# Mutating a nanobody against a Flavobacterium DUF4142 protein

The starting design is a 113-residue nanobody (VHH) that sits against a largely helical surface of its target, a DUF4142 domain-containing protein from Flavobacterium.

Target sequence: MSPDVTASLDFNSLSSLNESNKKVIDISSIIYKQNKRIPNLDLILKVKEDHQENDRDLKELSKENLIVIPKPFYQLKLNKDSLRNKNSTKYLVKLMIREIDVQIDLLETIKDTTTNADFRSFAAKSSSTLKQNHEDLAMSFNL

Starting nanobody: QVQLQESGGGLVQAGGSLRLSCAASGNTDSLNLMGWYRQAPGKEREFVAAIFSDGLIVYADSVKGRFTISRDNAKNTVYLQMNSLKPEDTAVYYCASRAKEYWGQGTQVTVSS

Predicted starting complex, target first:
């Protein structure tokens, strides 16, 4: 057996991570625009800031490693009836948590497969932050 | 609250095949990833393969080309087809979802030379 092939960064995993990260930023912005007086708005803004930091870190690491991550192609698929419901914030937070869970799974996979120490460190730090985001959002919105 | 249960492990000769299953039960609507990890005696747990709900599949380099991961969404079950098994594949194989750290109890795979 000769599995000395060094595990490389999974380009598809980085692309999926980038897309999911931007979706959370978008959803958090929608929540903020809908109502600036909701309880726990400070938590929503903290989650947005954490994702903005991840976006900057990923861009910097990709540039330093000469990796081009394609721009994501997506449209948020939001249920319009749920957006008109007075529980629309809780609906949007559930969508955020789903995306956060996607990112955690991707980050743990990157951490477990990458041979790049900078990406491993980024994945470990980001996964820890996002696990906290999940816990805080779930507790604060009874999810 | 999700429970993960592995099955399909056993003893097989080198060059042989096994198919592992991981069934998820409970509140599975939030599961995005179902993946396989393994732990050999005296070693740290290592990643084997993962399949995401959007169809993204990732393999560890050591198993690429020999193992195939698939899922049956109707049954909330993920399969790991392991071909061309080597003694180095001997380990306890765990099914996992890392977002909430759900782990199965593990199934033993032993590959004899």
């Amino acid at each position: 057996m000769s599995p000395d092939v060094t595990a490389s960064l999974d380009f598809n995993s980085l692309s999926s991570l980038n897309e999911s990260n931007k979706k959370v930023i978008d959803i958090s912005s929608i929540i903020y625009k809908q109502n600036k007086r909701i309880p726990n708005l400070d938590l929503i803004l903290k989650v947005k800031e954490d994702h903005q930091e991840n976006d900057r870190d990923l861009k910097e690491l990709s540039k330093e490693n000469l990796i081009v991550i394609p721009k994501p192609f997506y449209q948020l698929k939001l249920n319009k009836d749920s957006l008109r419901n007075k529980n629309s914030t809780k609906y949007l937070v559930k969508l955020m948590i789903r995306e956060i869970d996607v990112q955690i799974d991707l980050l743990e996979t990157i951490k477990d497969t990458t041979t790049n120490a900078d990406f491993r460190s980024f994945a470990a730090k980001s996964s820890s932050t996002l696990k906290q985001n999940h816990e805080d959002l779930a507790m604060s919105f009874n999810l | 609250q999700v429970q993960l249960q592995e099955s399909g492990g056993g003893l097989v000769q080198a060059g042989g095949s096994l198919r592992l299953s991981c069934a998820a039960s409970g509140n599975t609507d939030s599961l995005n990833l179902m993946g396989w990890y393994r732990q050999a005696p005296g070693k740290e747990r290592e990643f084997v393969a993962a399949i995401f709900s959007d169809g993204l599949i990732v393999y560890a380099d050591s198993v690429k080309g020999r193992f195939t991961i698939s899922r049956d969404n109707a049954k909330n079950t993920v399969y790991l087809q392991m071909n061309s098994l080597k003694p180095e594949d001997t380990a306890v194989y765990y099914c996992a979802s890392r977002a909430k750290e759900y782990w199965g109890q593990g199934t033993q795979v032993t590959v004899s030379s």

Every structure and every effect on binding described here comes from computation, not experiment. Numbering runs sequentially along each chain, without an antibody scheme.

The binder's CDR1 and CDR2 loops lie against target V102, D105, L106, T109 and N12. Its CDR3 touches target D101, I104 and D105 and forms salt bridges with target E108, D112 and K131. Binder framework residues join in: Y37 hydrogen-bonds to target D112, and F47 rests on target T109, D112 and T113.

## Trial 1: N32→M

Q: What does N32→M do in the binder's CDR1?

A: It is predicted to diminish binding. N32 touches target V102 and hydrogen-bonds to target D105. Methionine's side chain cannot donate that bond, which may be the cost, though the variant cannot be placed reliably. N32 stays.

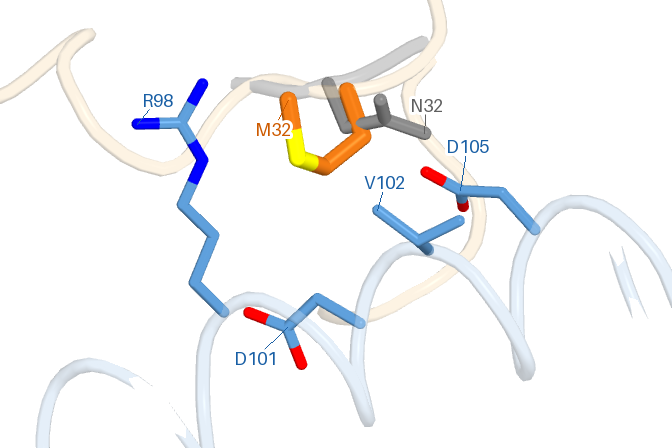
N32→M near target R98, D101, V102 and D105, with the old side chain gray, the new one orange and target residues blue. Each close-up shows one of several predicted models, with close polar atoms joined by dashes; some don't hold up in repeat predictions, and the text doesn't count them.

## Trial 2: R98→L

Q: How does R98→L in the binder's CDR3 fare?

A: The modelled interaction gets weaker. Binder R98 forms salt bridges with target E108 and D112, despite the like charge of target K111 nearby. Leucine's placement is uncertain, but it has no charge to offer these acids. Arginine is kept.

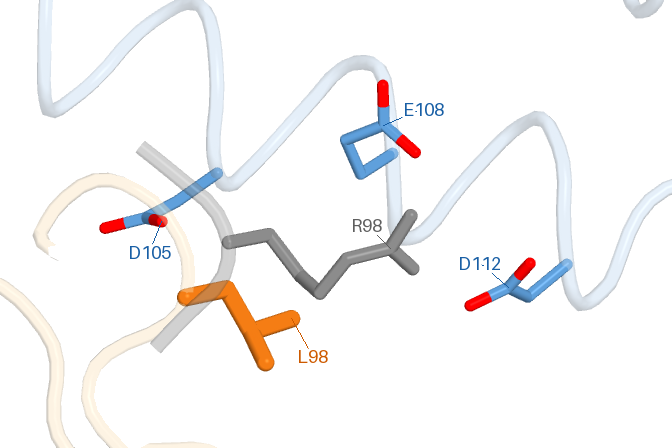
Binder R98→L with target D105, E108 and D112.

## Trial 3: S30→R

Q: What follows from S30→R in CDR1?

A: Predicted binding diminishes, so serine remains. Binder S30 only grazes target D101, and the variant has no dependable pose. The contacts leave the loss unexplained, although repulsion from target R98 is conceivable.

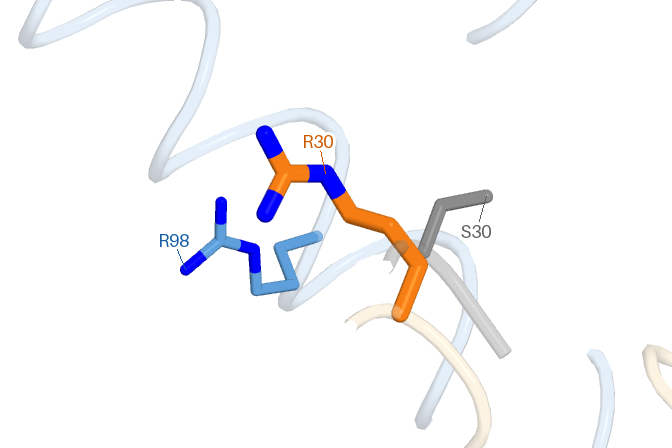
Binder S30→R beside target R98.

## Trial 4: L33→A

Q: What is the effect of L33→A in CDR1?

A: It is predicted to boost binding, and this becomes the best design so far. Leucine and alanine both rest against target D105, so the contacts do not explain the gain. Perhaps a small side chain sits more easily beside the charged aspartate.

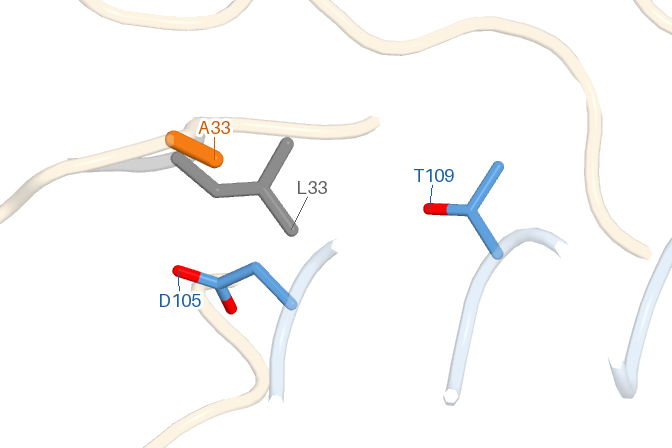
Binder L33→A with target D105 and T109.

## Trial 5: R98→H

Q: With A33 in place, how does binder R98→H compare?

A: The modelled interaction weakens, and the mutation is dropped. Histidine is shorter than arginine and mostly neutral, and its position here is unresolved. Together with leucine's result, this suggests that the design at this stage relies on a long, positive side chain reaching target E108 and D112.

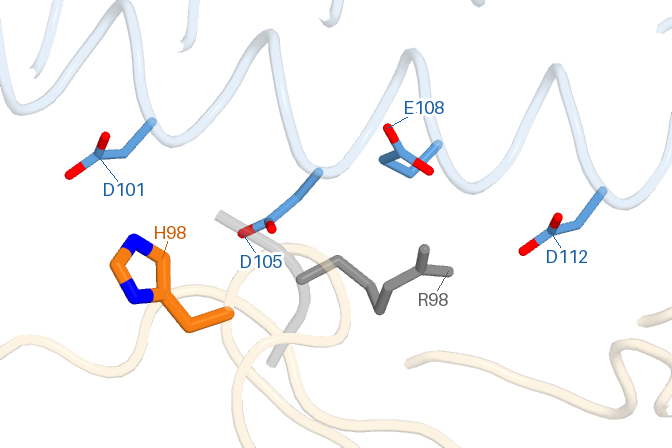
Binder R98→H with target D101, D105, E108 and D112.

## Trial 6: F52→Y

Q: What happens with F52→Y in CDR2?

A: Binding is predicted to diminish sharply. Binder F52 lies against target D105 and L106. Tyrosine adds only a hydroxyl, yet no trustworthy pose emerges, so the site may lack room or a partner for that group. Phenylalanine stays.

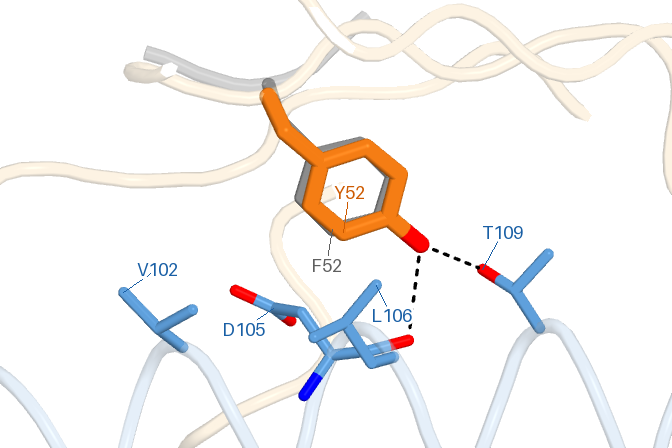
Binder F52→Y with target V102, D105, L106 and T109.

## Trial 7: E101→I

Q: What does E101→I in the binder's CDR3 bring?

A: It gives a weaker modelled interaction and is set aside. Binder E101 pairs with target K131, while lying near the like-charged target E108. The variant's geometry is uncertain, but losing the salt bridge probably outweighs any relief from repulsion.

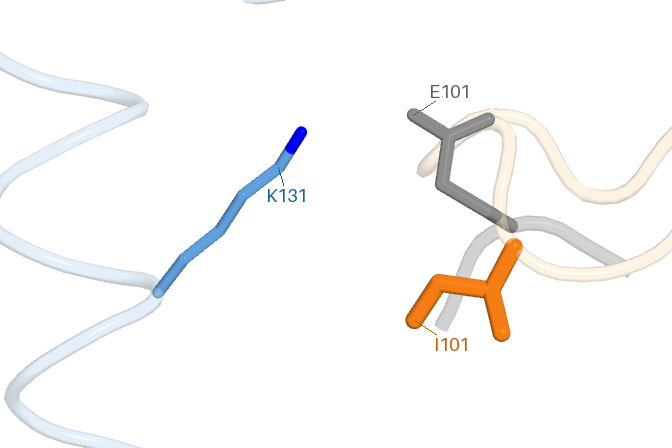
Binder E101→I beside target K131.

## Trial 8: E101→D

Q: How does E101→D fare at the same position?

A: Predicted binding is essentially unchanged. The shorter aspartate keeps the salt bridge to target K131 and no longer sits close to target E108. Charge therefore seems to matter more than length here. The best design so far retains E101.

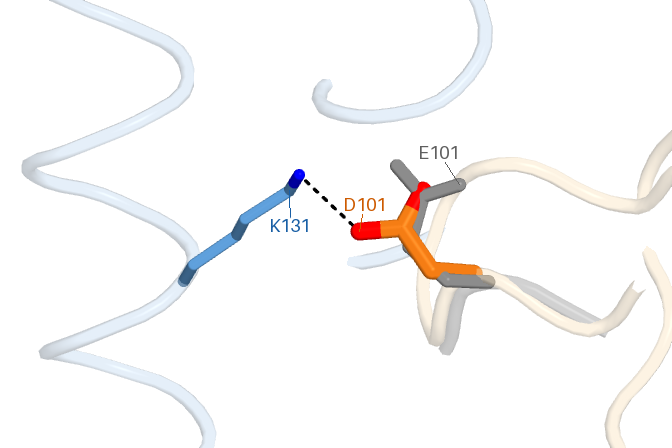
Binder E101→D beside target K131.

## Trial 9: F52→L

Q: What comes of F52→L in CDR2?

A: The modelled interaction gets much weaker, and F52 is retained. Leucine is hydrophobic too, but the variant cannot be positioned with confidence. Taken with tyrosine's result, this suggests that the surface at target D105 and L106 suits a flat, wholly nonpolar ring.

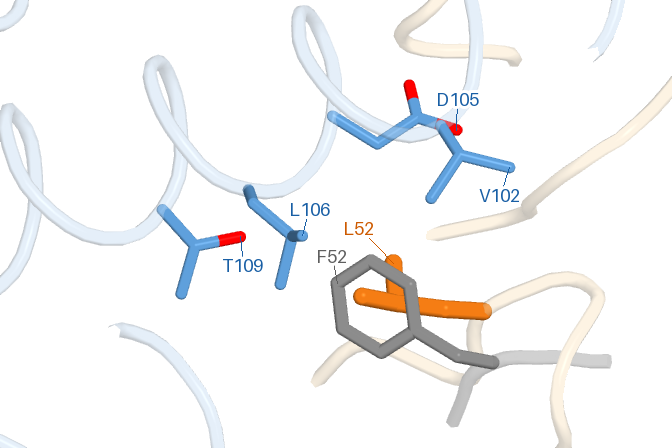
Binder F52→L with target V102, D105, L106 and T109.

## Trial 10: L56→Q

Q: How does L56→Q in CDR2 turn out?

A: It is predicted to diminish binding and is not carried forward. Binder L56 leans on target N12. Glutamine could in principle hydrogen-bond to an asparagine, but no reliable pose shows this, and leucine's nonpolar packing may be worth more.

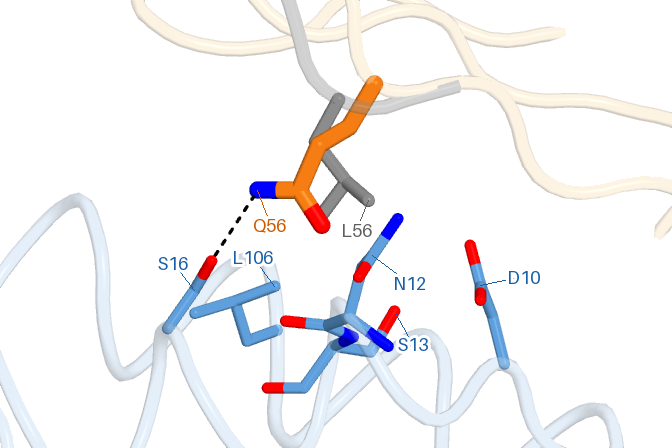
Binder L56→Q with target D10, N12, S13, S16 and L106.

## Trial 11: N32→T and A99→W

Q: What do N32→T in CDR1 and A99→W in CDR3 do together?

A: The pair is predicted to boost binding greatly, making this the best design so far. Binder N32 by now only touches target V102. T32 also rests on target R98 and D101, and hydrogen-bonds to D105 and to the backbone of D101. Unlike methionine, threonine offers a hydroxyl on a compact side chain.

Binder W99 keeps alanine's packing on target D101 and I104 and its backbone hydrogen bond to D105, while the broad ring extends to target K131 and H134. Elsewhere, binder D29 and L31 gain backbone hydrogen bonds to target R98, and binder F47 loses touch with target D112. Neither mutation is tried alone, so the credit cannot be divided.

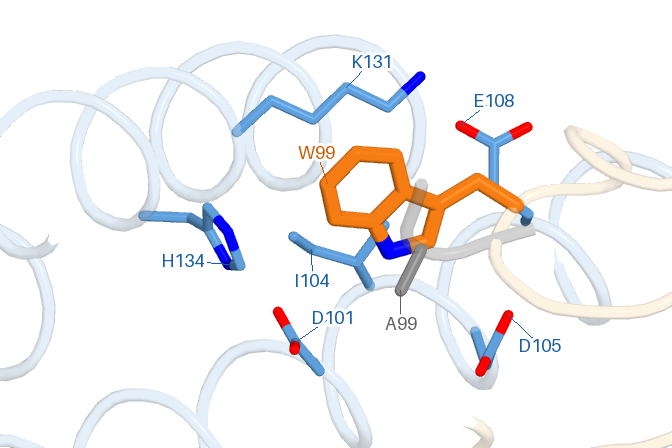
Binder A99→W with target D101, I104, D105, E108, K131 and H134.

## Trial 12: F52→L

Q: What does F52→L do alongside T32 and W99?

A: Predicted binding diminishes steeply, and the variant is discarded. It again lacks a credible pose. The added contacts elsewhere apparently cannot replace the ring lying on target D105 and L106.

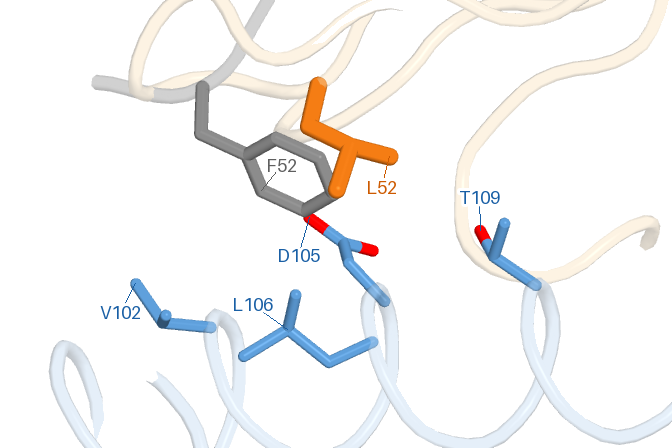
Binder F52→L among target V102, D105, L106 and T109.

## Trial 13: F52→L and K100→S

Q: What if F52→L is combined with K100→S in CDR3?

A: The modelled interaction is far weaker, and neither mutation is kept. Binder K100 has no consistent target contact beforehand, and the variant's placement is doubtful. F52→L already causes a large loss alone, so little can be learned about serine.

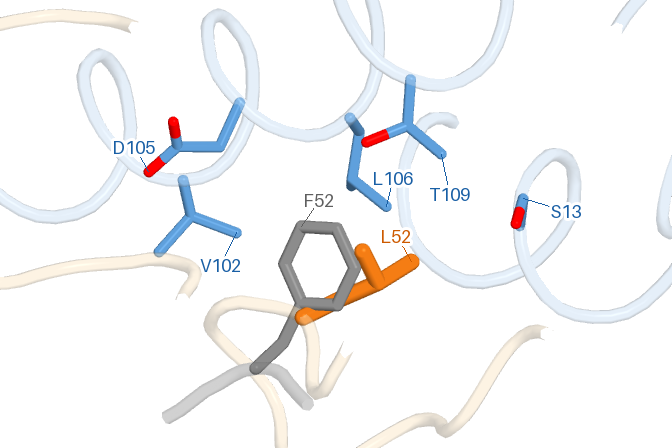
Binder F52→L, with the variant laid onto the earlier design's pose, near target S13, V102, D105, L106 and T109.

## Trial 14: S53→E

Q: What is the result of S53→E in CDR2?

A: The modelled interaction gets stronger, and E53 joins the best design so far. Binder S53 merely brushes target R98 and V102, whereas the longer, negative glutamate forms a salt bridge with that arginine. Binder F47 also regains target D112, and binder K100 picks up packing and a salt bridge with target E108, so the benefit may be spread across the interface.

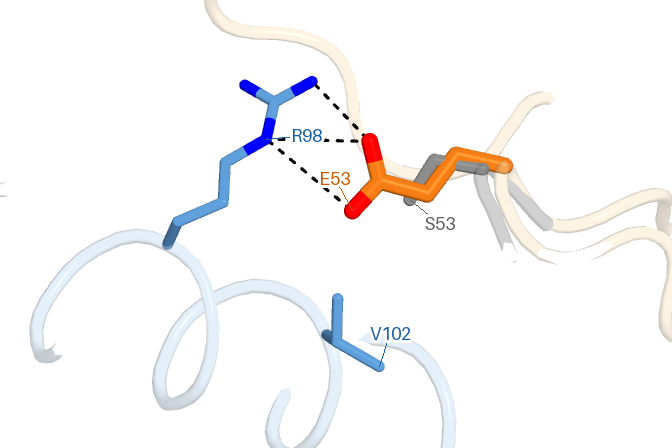
Binder S53→E with target R98 and V102.

## Trial 15: W99→Y and K100→Y

Q: How do W99→Y and K100→Y in CDR3 fare together?

A: They are predicted to diminish binding severely, so W99 and K100 remain. Binder W99 covers target I104, K131 and H134, and binder K100 now pairs with target E108 and D112, close to the like-charged K111. No convincing pose is found for the tyrosines. The smaller ring at 99, the lost charge at 100, or both could be responsible.

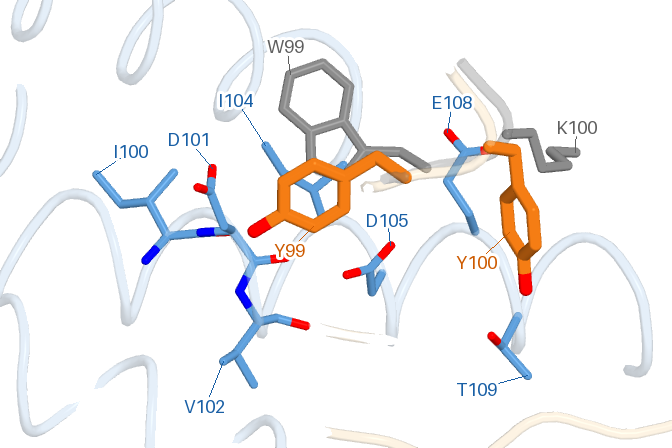
Binder W99→Y and K100→Y, laid onto the earlier design's pose, near target D101, I104, D105, E108 and T109.

## Trial 16: E53→N

Q: What does E53→N do in CDR2?

A: Predicted binding diminishes, and glutamate stays. The shorter, neutral asparagine only skims target R98, giving up the salt bridge, although binder W99 gains contact with target D101. Both serine and asparagine trail glutamate, which points to the value of the charge pair.

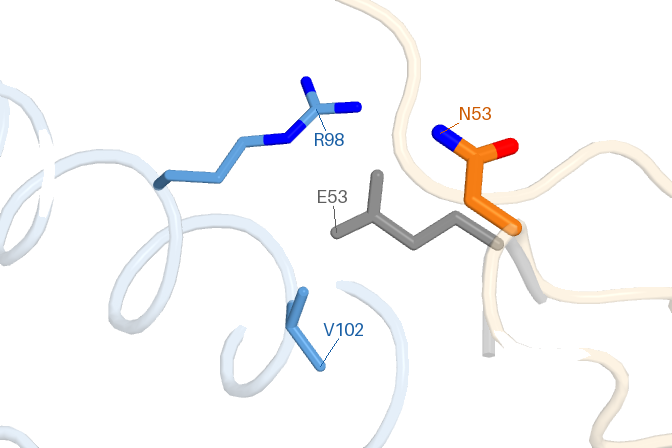
Binder E53→N with target R98 and V102.

## The resulting design

The best design overall comes from trial 14 and carries N32→T, L33→A, S53→E and A99→W. Its interface is modelled with confidence, and its predicted binding is far stronger than the starting design's.

Final nanobody: QVQLQESGGGLVQAGGSLRLSCAASGNTDSLTAMGWYRQAPGKEREFVAAIFEDGLIVYADSVKGRFTISRDNAKNTVYLQMNSLKPEDTAVYYCASRWKEYWGQGTQVTVSS

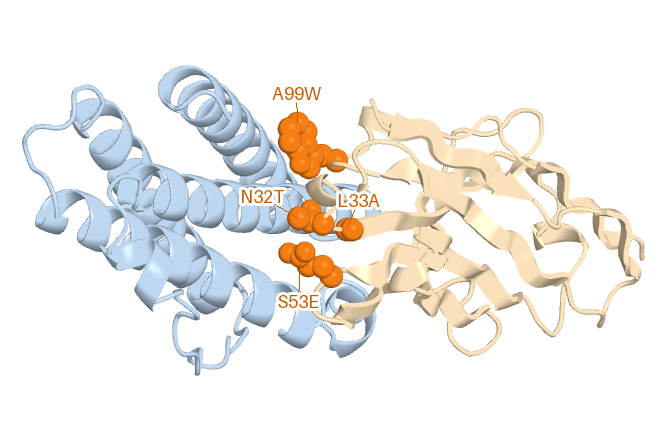
The whole final complex, with the target pale blue, the binder pale orange and side chains that differ from the start as orange spheres.

## What this target wants from a binder

The predictions favor a binder built around target D105, with the small A33 beside it, the plain aromatic ring of F52 across it and L106, and hydrogen bonds from T32 and the backbone of W99. Tryptophan's broad ring also covers target I104, K131 and H134, though T32 and W99 are supported only as a pair. Binder L56 supplies nonpolar packing at target N12, while the untested Y37, F47 and V58 cover the region from target T109 to T113.

They also favor complementary charges: an acid at binder 53 facing target R98, and a long, positive side chain facing target E108 and D112. Binder R98 fills the latter role at first; in the final model K100 does, and binder R98 hydrogen-bonds to target H134. Either acid serves at binder 101 early on, though its bridge to target K131 is absent from the final interface.

Above all, the predictions argue against leucine or tyrosine at binder 52 and paired tyrosines at 99 and 100. They also disfavor arginine at 30, methionine at 32, glutamine at 56, and removing the charge at 53, 98 or 101.